# Redesigning a nanobody against a bacterial cupin

The surface this nanobody covers is a stretch of β-strands and neighbouring loops on a cupin from Gammaproteobacteria. All structures here are generated by a model, and every effect on binding is predicted from them rather than measured.

Target sequence: MSIFHPERLPDLELVGYLHRWCVIPRSRGKNQYLHHILSGDEPVFHDHPWDFRSLILSGGYTEMTPEGPVERNPGDVYDKTATDLHYIATVKPDTWTMIFTGPTIRDWGFQIDGQWIAHEAYENRPLTAITRNGYDHDSM

Starting nanobody (VHH): QVQLVESGGALVQPGGSLRLSCAASGFSLSLSYVRWYRQAPGKEREWVAGMSMVLGKKSYEDSVKGRFTISRDDARNTVYLQMNSLKPEDTAVYYCNVVSEEEYWGQGTQVTVSS

Structure prediction before any mutation:
Amino acid sequence: MSIFHPERLPDLELVGYLHRWCVIPRSRGKNQYLHHILSGDEPVFHDHPWDFRSLILSGGYTEMTPEGPVERNPGDVYDKTATDLHYIATVKPDTWTMIFTGPTIRDWGFQIDGQWIAHEAYENRPLTAITRNGYDHDSM
Amino acid sequence: QVQLVESGGALVQPGGSLRLSCAASGFSLSLSYVRWYRQAPGKEREWVAGMSMVLGKKSYEDSVKGRFTISRDDARNTVYLQMNSLKPEDTAVYYCNVVSEEEYWGQGTQVTVSS
Repeated sequence: MSIFHPERLPDLELVGYLHRWCVIPRSRGKNQYLHHILSGDEPVFHDHPWDFRSLILSGGYTEMTPEGPVERNPGDVYDKTATDLHYIATVKPDTWTMIFTGPTIRDWGFQIDGQWIAHEAYENRPLTAITRNGYDHDSM
Repeated sequence: QVQLVESGGALVQPGGSLRLSCAASGFSLSLSYVRWYRQAPGKEREWVAGMSMVLGKKSYEDSVKGRFTISRDDARNTVYLQMNSLKPEDTAVYYCNVVSEEEYWGQGTQVTVSS
């Protein structure tokens, strides 16, 4: 196990959107991700390959859920099962979160017009091998 | 094993000062959100102050702003609450709360402000 240090380069960088540090080595088991969230998700509901707990460390955001928007503020904690749908909308400056995941138990994707579409099928942009790993994107 | 231990509570006169400590053992505070709560007799527990351990950003309940300061000592894995200009209405049991992968509570430390 390694101790997180904010000055080290992120393990995943999606420019203008999300930086991730793996607090412990990434695996298909439990993970601990530190996220610096720069902007919200595409406004499309998505799910995850694992259950997770999110802790808001600073800043905050509006989480959109099928039941409506939820404001998430520093110190807030919430849990999601892998199949829960959401996306993150308005993101405040200096928003940092911790994500504690369970084991990978499924593929993940987007809910569009009542249909679930796997993340690979939804992501039809030109590929770059480094920035197109759906598992690296899905932990928000 | 995993513990949060508050200390520093005492009887003080109005206008006095105290420093409370919250020492964590069995886990690191470094990727957590630390909070102080207090509970006066017959009242509900209320939030007093909080700090993001990643960025050190601090927040305070309005009635304690300017009088209370939350701080940290990473080498001791400890968070502090410096309480100045104490008033009788600050009398309470003060609790340390830490949120990370799990949520932890200390057992509390009594602060009494009385002449």

Residues are numbered sequentially along each chain, not by an antibody scheme. The nanobody, or binder, reaches the target through three loops, CDR1, CDR2 and CDR3. Each round makes one or more swaps in the template, the best design so far, and compares the result with it.

## Round 1: p.Tyr33Arg + p.Glu101Asp

The binder's Tyr33, in CDR1, rests against target Leu57, Pro74 and Gly75. Its Glu101, in CDR3, hydrogen-bonds to target Gln32, makes a backbone hydrogen bond to Arg53 and lies against Phe100.

The forecast for this pair: probably a worse binder. The model finds no reliable placement for it. A charge on a nonpolar patch or a shortened acid could be responsible, and the round cannot separate them. The template stays.

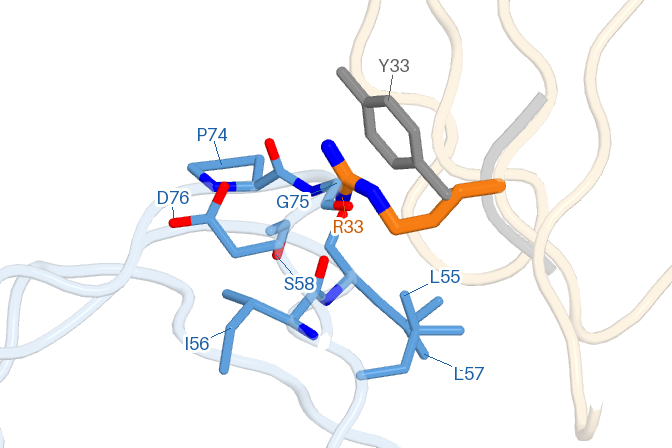
The p.Tyr33Arg swap, laid onto the template's pose near target Leu57, Pro74 and Gly75, with the old side chain gray, the new one orange and target residues blue. Only one of the repeated predictions is pictured each time, with dashes for its possible hydrogen bonds; the discussion ignores those that don't recur across predictions.

## Round 2: p.Leu31Phe + p.Tyr33Phe

In CDR1, Leu31 touches target Phe4, Val23 and Met98, while Tyr33 covers target Leu57, Pro74 and Gly75.

This variant is predicted to gain affinity and becomes the template. Phe31 keeps the leucine's partners, and Phe33 adds target Leu55 to the tyrosine's. Plain aromatic rings plausibly suit these greasy surfaces, though neither swap can take the credit alone.

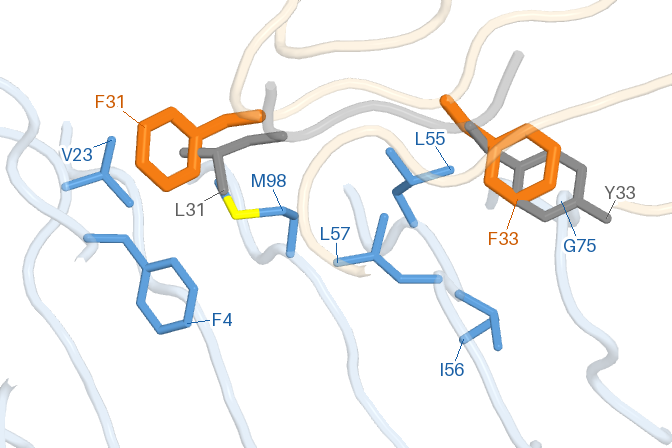
The p.Leu31Phe + p.Tyr33Phe swaps beside target Phe4, Val23, Leu55, Leu57 and Met98.

## Round 3: p.Phe33Gln

The binder's Phe33 now sits on target Leu55, Leu57, Pro74 and Gly75.

Swapping in glutamine is expected to leave a weaker binder, so Phe33 stays. No dependable pose emerges. A flexible, polar amide is probably a poor cover for the target's leucines.

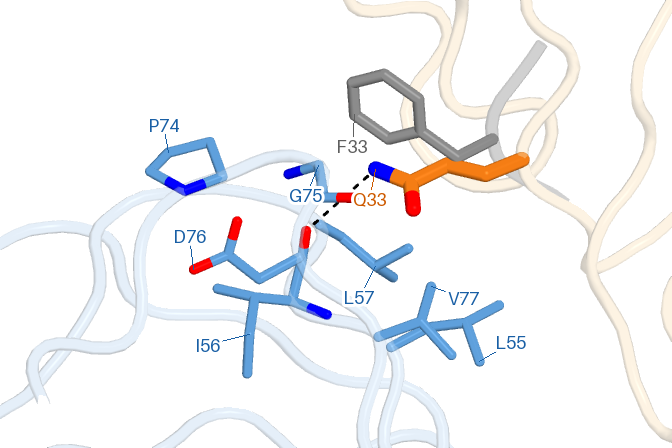
The p.Phe33Gln swap near target Leu55, Leu57, Pro74 and Gly75.

## Round 4: p.Glu103Asp

Glu103, in CDR3, only grazes target Arg53.

The prediction: probably a better binder, and the swap is carried forward. Asp103 forms a salt bridge with that arginine, and the binder's Ser100 gains a backbone hydrogen bond to it. The charge is unchanged, so the shorter side chain likely positions its carboxylate better.

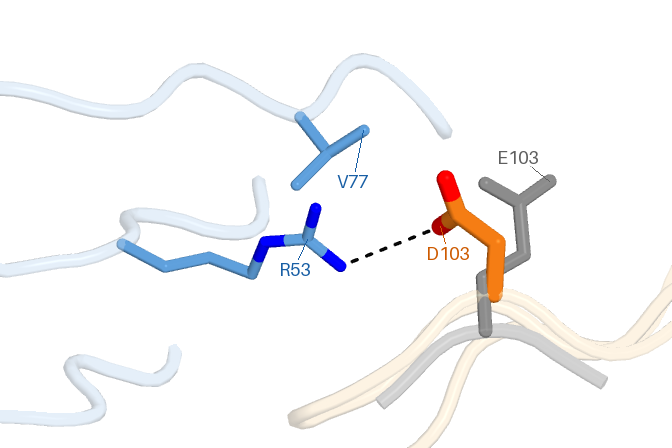
The p.Glu103Asp swap with target Arg53 and Val77.

## Round 5: p.Asp103Lys

This swap reverses the charge of the binder residue paired with target Arg53.

The lysine variant loses a great deal of predicted affinity, and Asp103 is retained. The model cannot settle on a complex, presumably because an attraction to the arginine has become a repulsion.

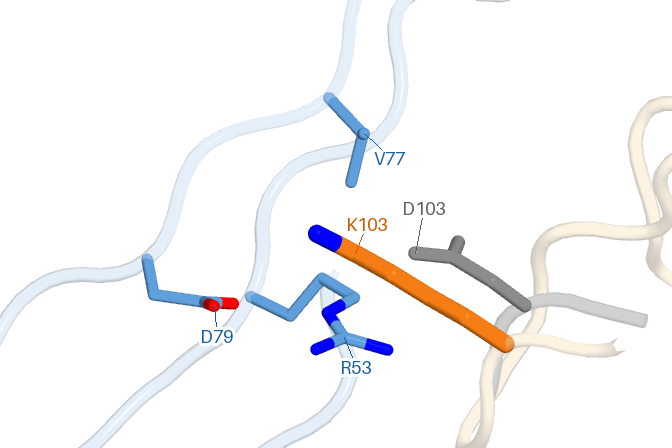
The p.Asp103Lys swap with target Arg53, Val77 and Asp79.

## Round 6: p.Phe31Tyr

The binder's Phe31 nestles against target Phe4, Val23 and Met98. Tyrosine adds a hydroxyl to its ring.

Swapping it in should leave a roughly equal binder, by the model's estimate, and the template is unchanged. Tyr31 keeps target Val23 and Met98 but lets go of Phe4, while the binder's Glu101 loses its backbone hydrogen bond to target Arg53. The hydroxyl seems tolerated without adding anything.

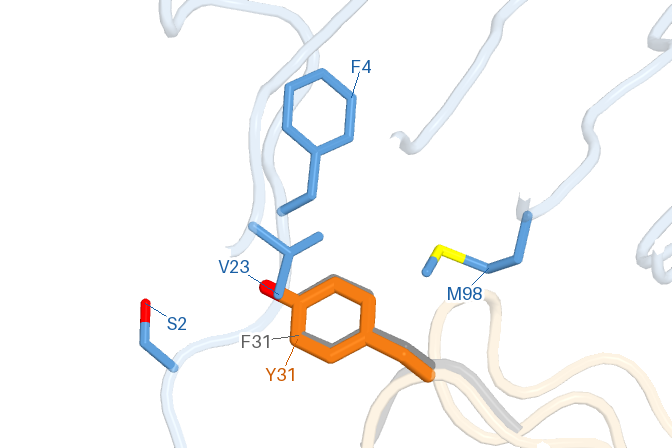
The p.Phe31Tyr swap beside target Phe4, Val23 and Met98.

## Round 7: p.Ser32His

Ser32 lies between the two CDR1 phenylalanines and just brushes target Leu55 and Leu57.

The computed verdict: probably a much worse binder. No trustworthy pose is found, and the serine stays. Histidine may be too bulky here, a reminder that a light contact need not mean spare room.

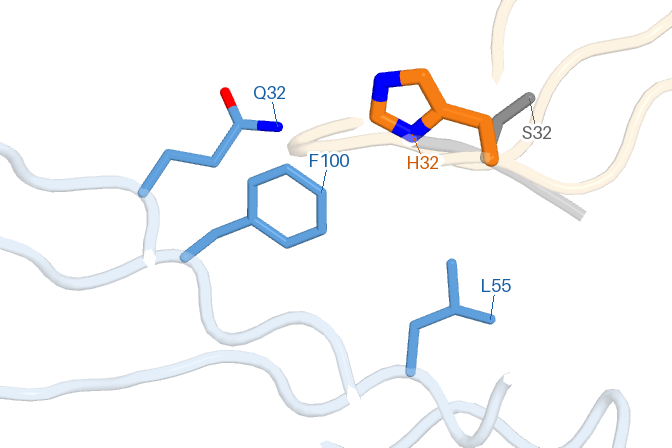
The p.Ser32His swap near target Gln32, Leu55 and Phe100.

## Round 8: p.Val54Phe

In the current template, CDR2's Val54 touches target Leu34 and Leu57.

The phenylalanine variant gains predicted affinity and takes over as the template. Phe54 spans target Phe4, Leu57, Ser58 and Trp96, and the binder's Phe31 picks up target Leu34 and Leu57.

There are losses too. In the binder, Phe33 leaves target Pro74, Ser52 eases off target Leu57, and Arg35 gives up a hydrogen bond to the backbone of target Gly75. Broader coverage of the aromatic patch apparently outweighs them.

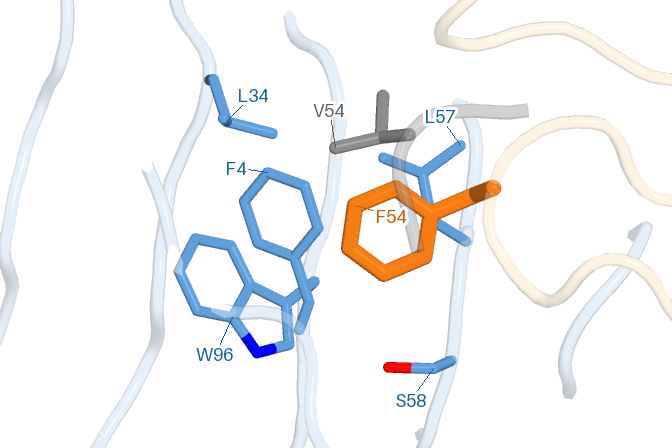
The p.Val54Phe swap among target Phe4, Leu34, Leu57, Ser58 and Trp96.

## Round 9: p.Leu55Phe

Next along CDR2, the binder's own Leu55 leans on target Ser58.

Swapping in phenylalanine is predicted to weaken binding, so the leucine remains. The new ring reaches target Leu57 and Trp96 as well as Ser58. However, the binder's Phe31 loses target Leu57, and its Phe54 trades target Ser58 for Leu34. The extra ring may be competing with its neighbours for the same surface.

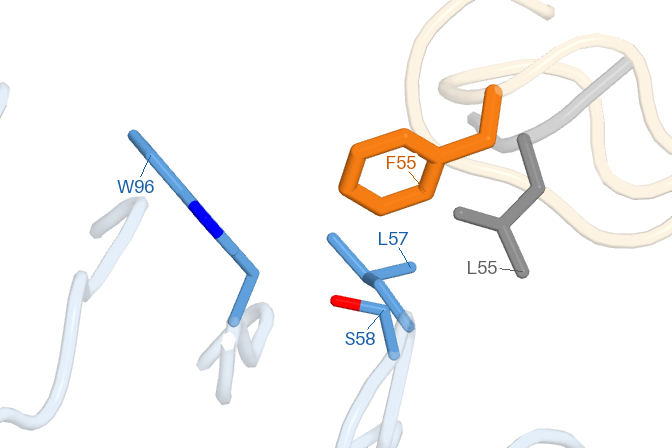
The p.Leu55Phe swap in the binder, beside target Leu57, Ser58 and Trp96.

## Round 10: p.Phe33His + p.Glu101Tyr

The binder's Phe33 covers target Leu55, Leu57 and Gly75. Its Glu101 now forms a salt bridge with target Lys30 and lies against Phe100.

The forecast: probably a far worse binder, and neither swap is kept. The model offers no firm placement. Either a more polar ring at 33 or the loss of the acid at 101 could explain this.

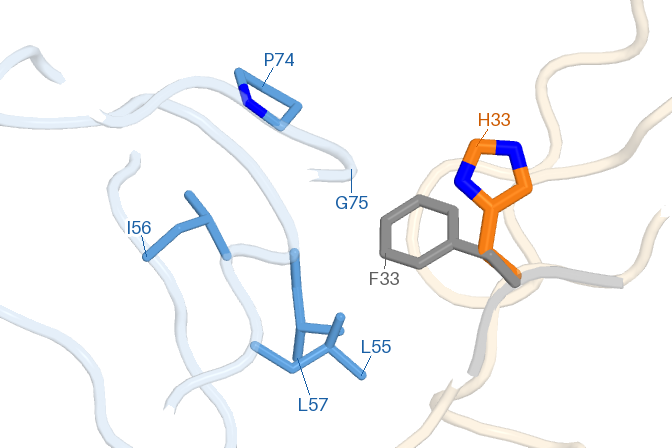
The p.Phe33His swap, laid onto the template's pose near target Leu55, Leu57 and Gly75.

## Round 11: p.Glu101Ile

Here the binder's Glu101, with its contacts to target Lys30 and Phe100, changes alone.

The isoleucine variant suffers a large predicted loss of affinity, and Glu101 stays. Ile101 touches target Gln32 and Phe100 but cannot form the salt bridge. Nonpolar contact seems a poor substitute for a polar side chain at this spot.

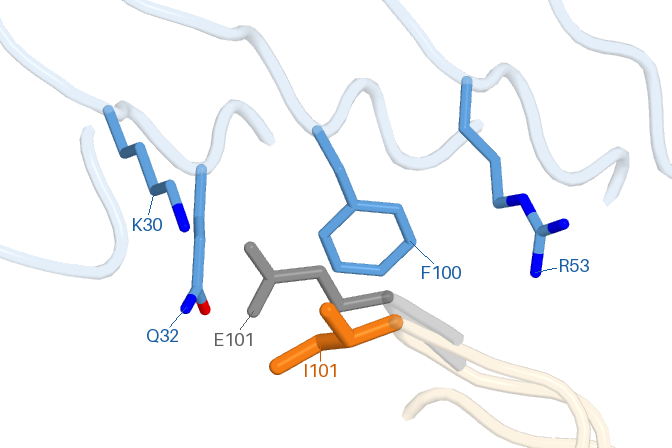
The p.Glu101Ile swap with target Lys30, Gln32, Arg53 and Phe100.

## Round 12: p.Ser100Tyr

CDR3's Ser100 holds target Arg53 through a backbone hydrogen bond.

Swapping in tyrosine is expected to give a stronger binder, and this becomes the template. Tyr100 preserves the backbone bond, hydrogen-bonds to target Gln32 and lies against target Met98 and Phe100. The binder's Glu101 exchanges its bridge to target Lys30 for a hydrogen bond to Gln32. Tyrosine likely suits this mixed site by offering both a ring and a polar tip.

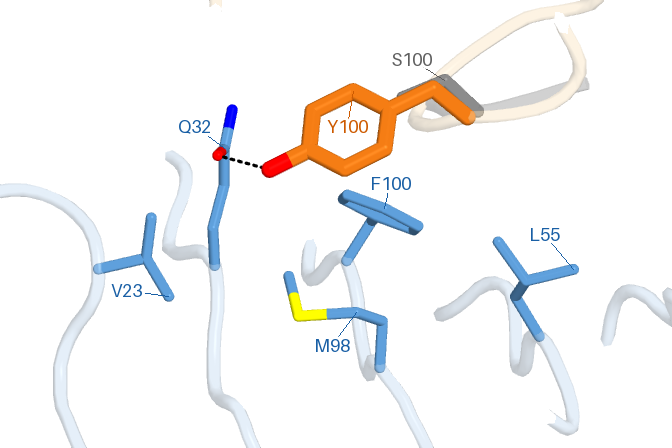
The p.Ser100Tyr swap in the binder, near target Gln32, Met98 and Phe100.

## Round 13: p.Phe54Met

The binder's Phe54 lies across target Phe4, Leu57, Ser58 and Trp96.

The prediction for methionine: probably a worse binder, so the ring stays. Met54 keeps these partners except Ser58. A flexible nonpolar chain can reach the patch, but probably fills it less well than a flat ring.

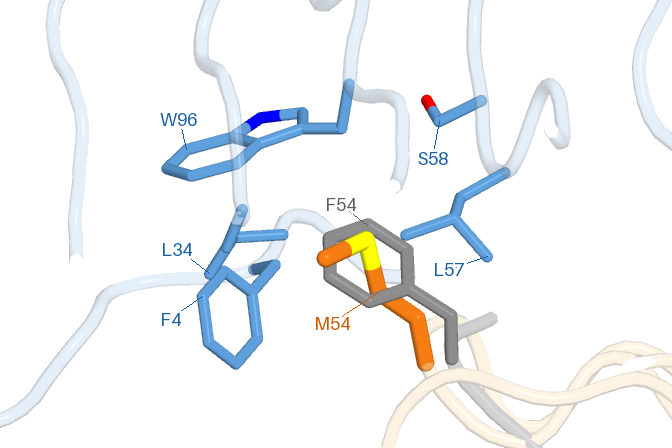
The p.Phe54Met swap among target Phe4, Leu57, Ser58 and Trp96.

## Round 14: p.Phe54Glu

The same CDR2 ring, bordered by target Phe4, Leu57 and Trp96, is now replaced by an acid.

This variant's computed affinity falls steeply, and the template stands. No convincing pose appears. Burying a carboxylate among nonpolar groups would strip away its water without providing a counter-charge.

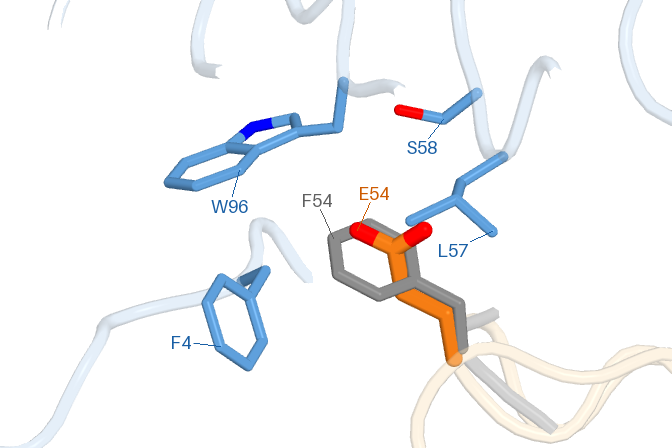
The p.Phe54Glu swap, laid onto the template's pose near target Phe4, Leu57 and Trp96.

## Round 15: p.Ser52Asn

Ser52, in CDR2, makes only glancing contact with target Leu57.

Swapping in asparagine is predicted to strengthen binding, and the change is adopted. Asn52 hydrogen-bonds to the backbone of target Leu57, as the serine did in the starting design, and CDR3's Val99 regains contact with target Leu55. The longer side chain may bridge a gap that serine no longer spans.

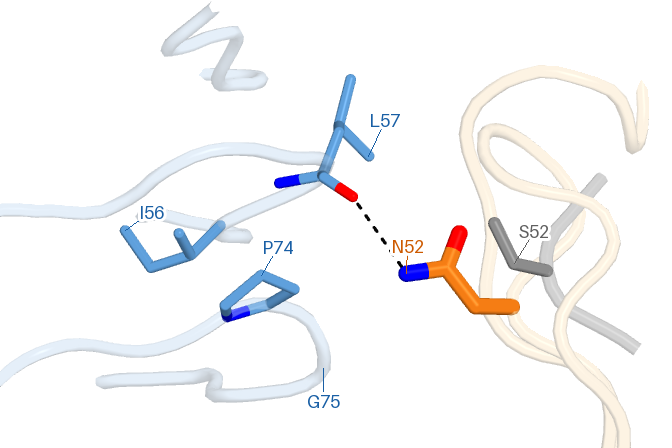
The p.Ser52Asn swap near target Ile56, Leu57, Pro74 and Gly75.

## Round 16: p.Phe33Tyr

This swap restores the original residue where the binder's Phe33 meets target Leu55, Leu57 and Gly75.

The computed verdict: probably a much worse binder, so Phe33 remains. Tyr33 hydrogen-bonds to the backbone of target Ile56 and keeps Gly75, but leaves both leucines. The binder's Phe31 also loses target Leu34 and Leu57, and its Val99 loses target Leu55. Accommodating the hydroxyl appears to cost more in nonpolar contact than the new bond repays.

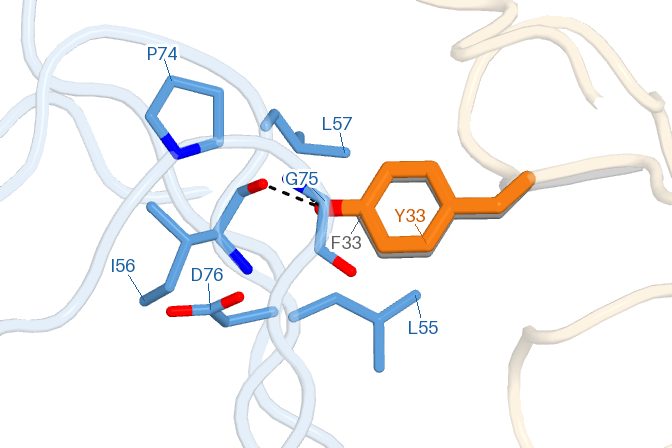
The p.Phe33Tyr swap beside target Leu55, Ile56, Leu57 and Gly75.

## Round 17: p.Phe33His + p.Glu102Gln

The binder's Phe33 rests on target Leu55, Leu57 and Gly75, while CDR3's Glu102 scarcely reaches target Arg53.

This variant is predicted to lose much of its affinity, and both swaps are dropped. The model again yields no settled pose. Histidine is a suspect, given the other polar swaps at 33, but removing an acid near the arginine may also matter.

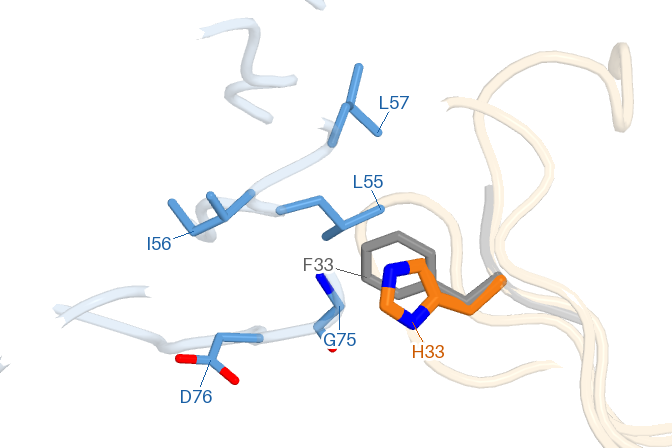
The p.Phe33His swap, laid onto the template's pose beside target Leu55, Ile56, Leu57 and Gly75.

## Round 18: p.Asp103Leu

The binder's Asp103 is still paired with target Arg53 in a salt bridge.

Swapping in leucine is expected to leave a weaker binder, and the aspartate stays. Leu103 finds no lasting partner. The binder's Glu102 takes over the bridge, its Glu101 gains a backbone hydrogen bond to the arginine, and its Tyr100 settles against target Gln32.

Meanwhile, the binder's Phe31 loses target Leu57, and its Val99 loses target Leu55 and Val77. The neighbouring acid seems to compensate only partly, at the expense of nonpolar contacts.

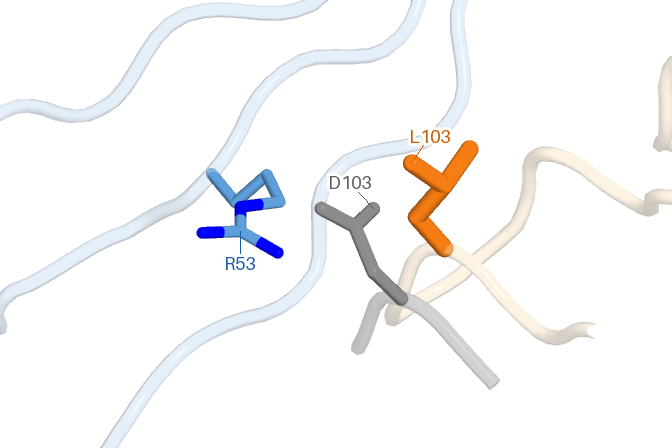
The p.Asp103Leu swap beside target Arg53.

## The final design

The best design is the template from round 15, carrying p.Leu31Phe + p.Tyr33Phe + p.Ser52Asn + p.Val54Phe + p.Ser100Tyr + p.Glu103Asp. It is predicted to bind far better than the starting nanobody, and the model places its interface with confidence.

Final sequence: QVQLVESGGALVQPGGSLRLSCAASGFSLSFSFVRWYRQAPGKEREWVAGMNMFLGKKSYEDSVKGRFTISRDDARNTVYLQMNSLKPEDTAVYYCNVVYEEDYWGQGTQVTVSS

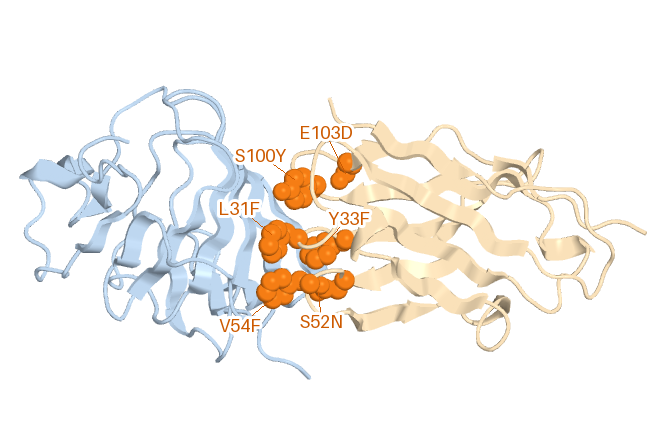
The whole final complex, with the target pale blue, the binder pale orange and the side chains that differ from the start as orange spheres.

## What this target wants from a binder

The predictions favor aromatic rings over the target's nonpolar strands. The binder's Phe31 covers target Phe4, Leu34, Leu57 and Met98, and tyrosine did about as well there when tried. Binder position 33 is stricter, preferring phenylalanine against target Leu55 and Leu57. Position 54 also favors phenylalanine, reaching target Phe4 and Trp96. The binder's Val99 extends this nonpolar contact to target Leu55 and Val77.

Around that core, the predictions favor well-placed polar groups: binder Asn52 for the backbone of target Leu57, Tyr100 for target Gln32 and the nearby Met98 and Phe100, and Asp103 for target Arg53. Glutamate is worth keeping at binder position 101, although its final contact, with target Phe100 alone, does not explain why.

The changes to avoid in the binder, by these predictions, are polar groups at 33, an acid at 54, a bulky histidine at 32, an extra ring at 55, isoleucine at 101 and a nonpolar or, above all, positive side chain at 103.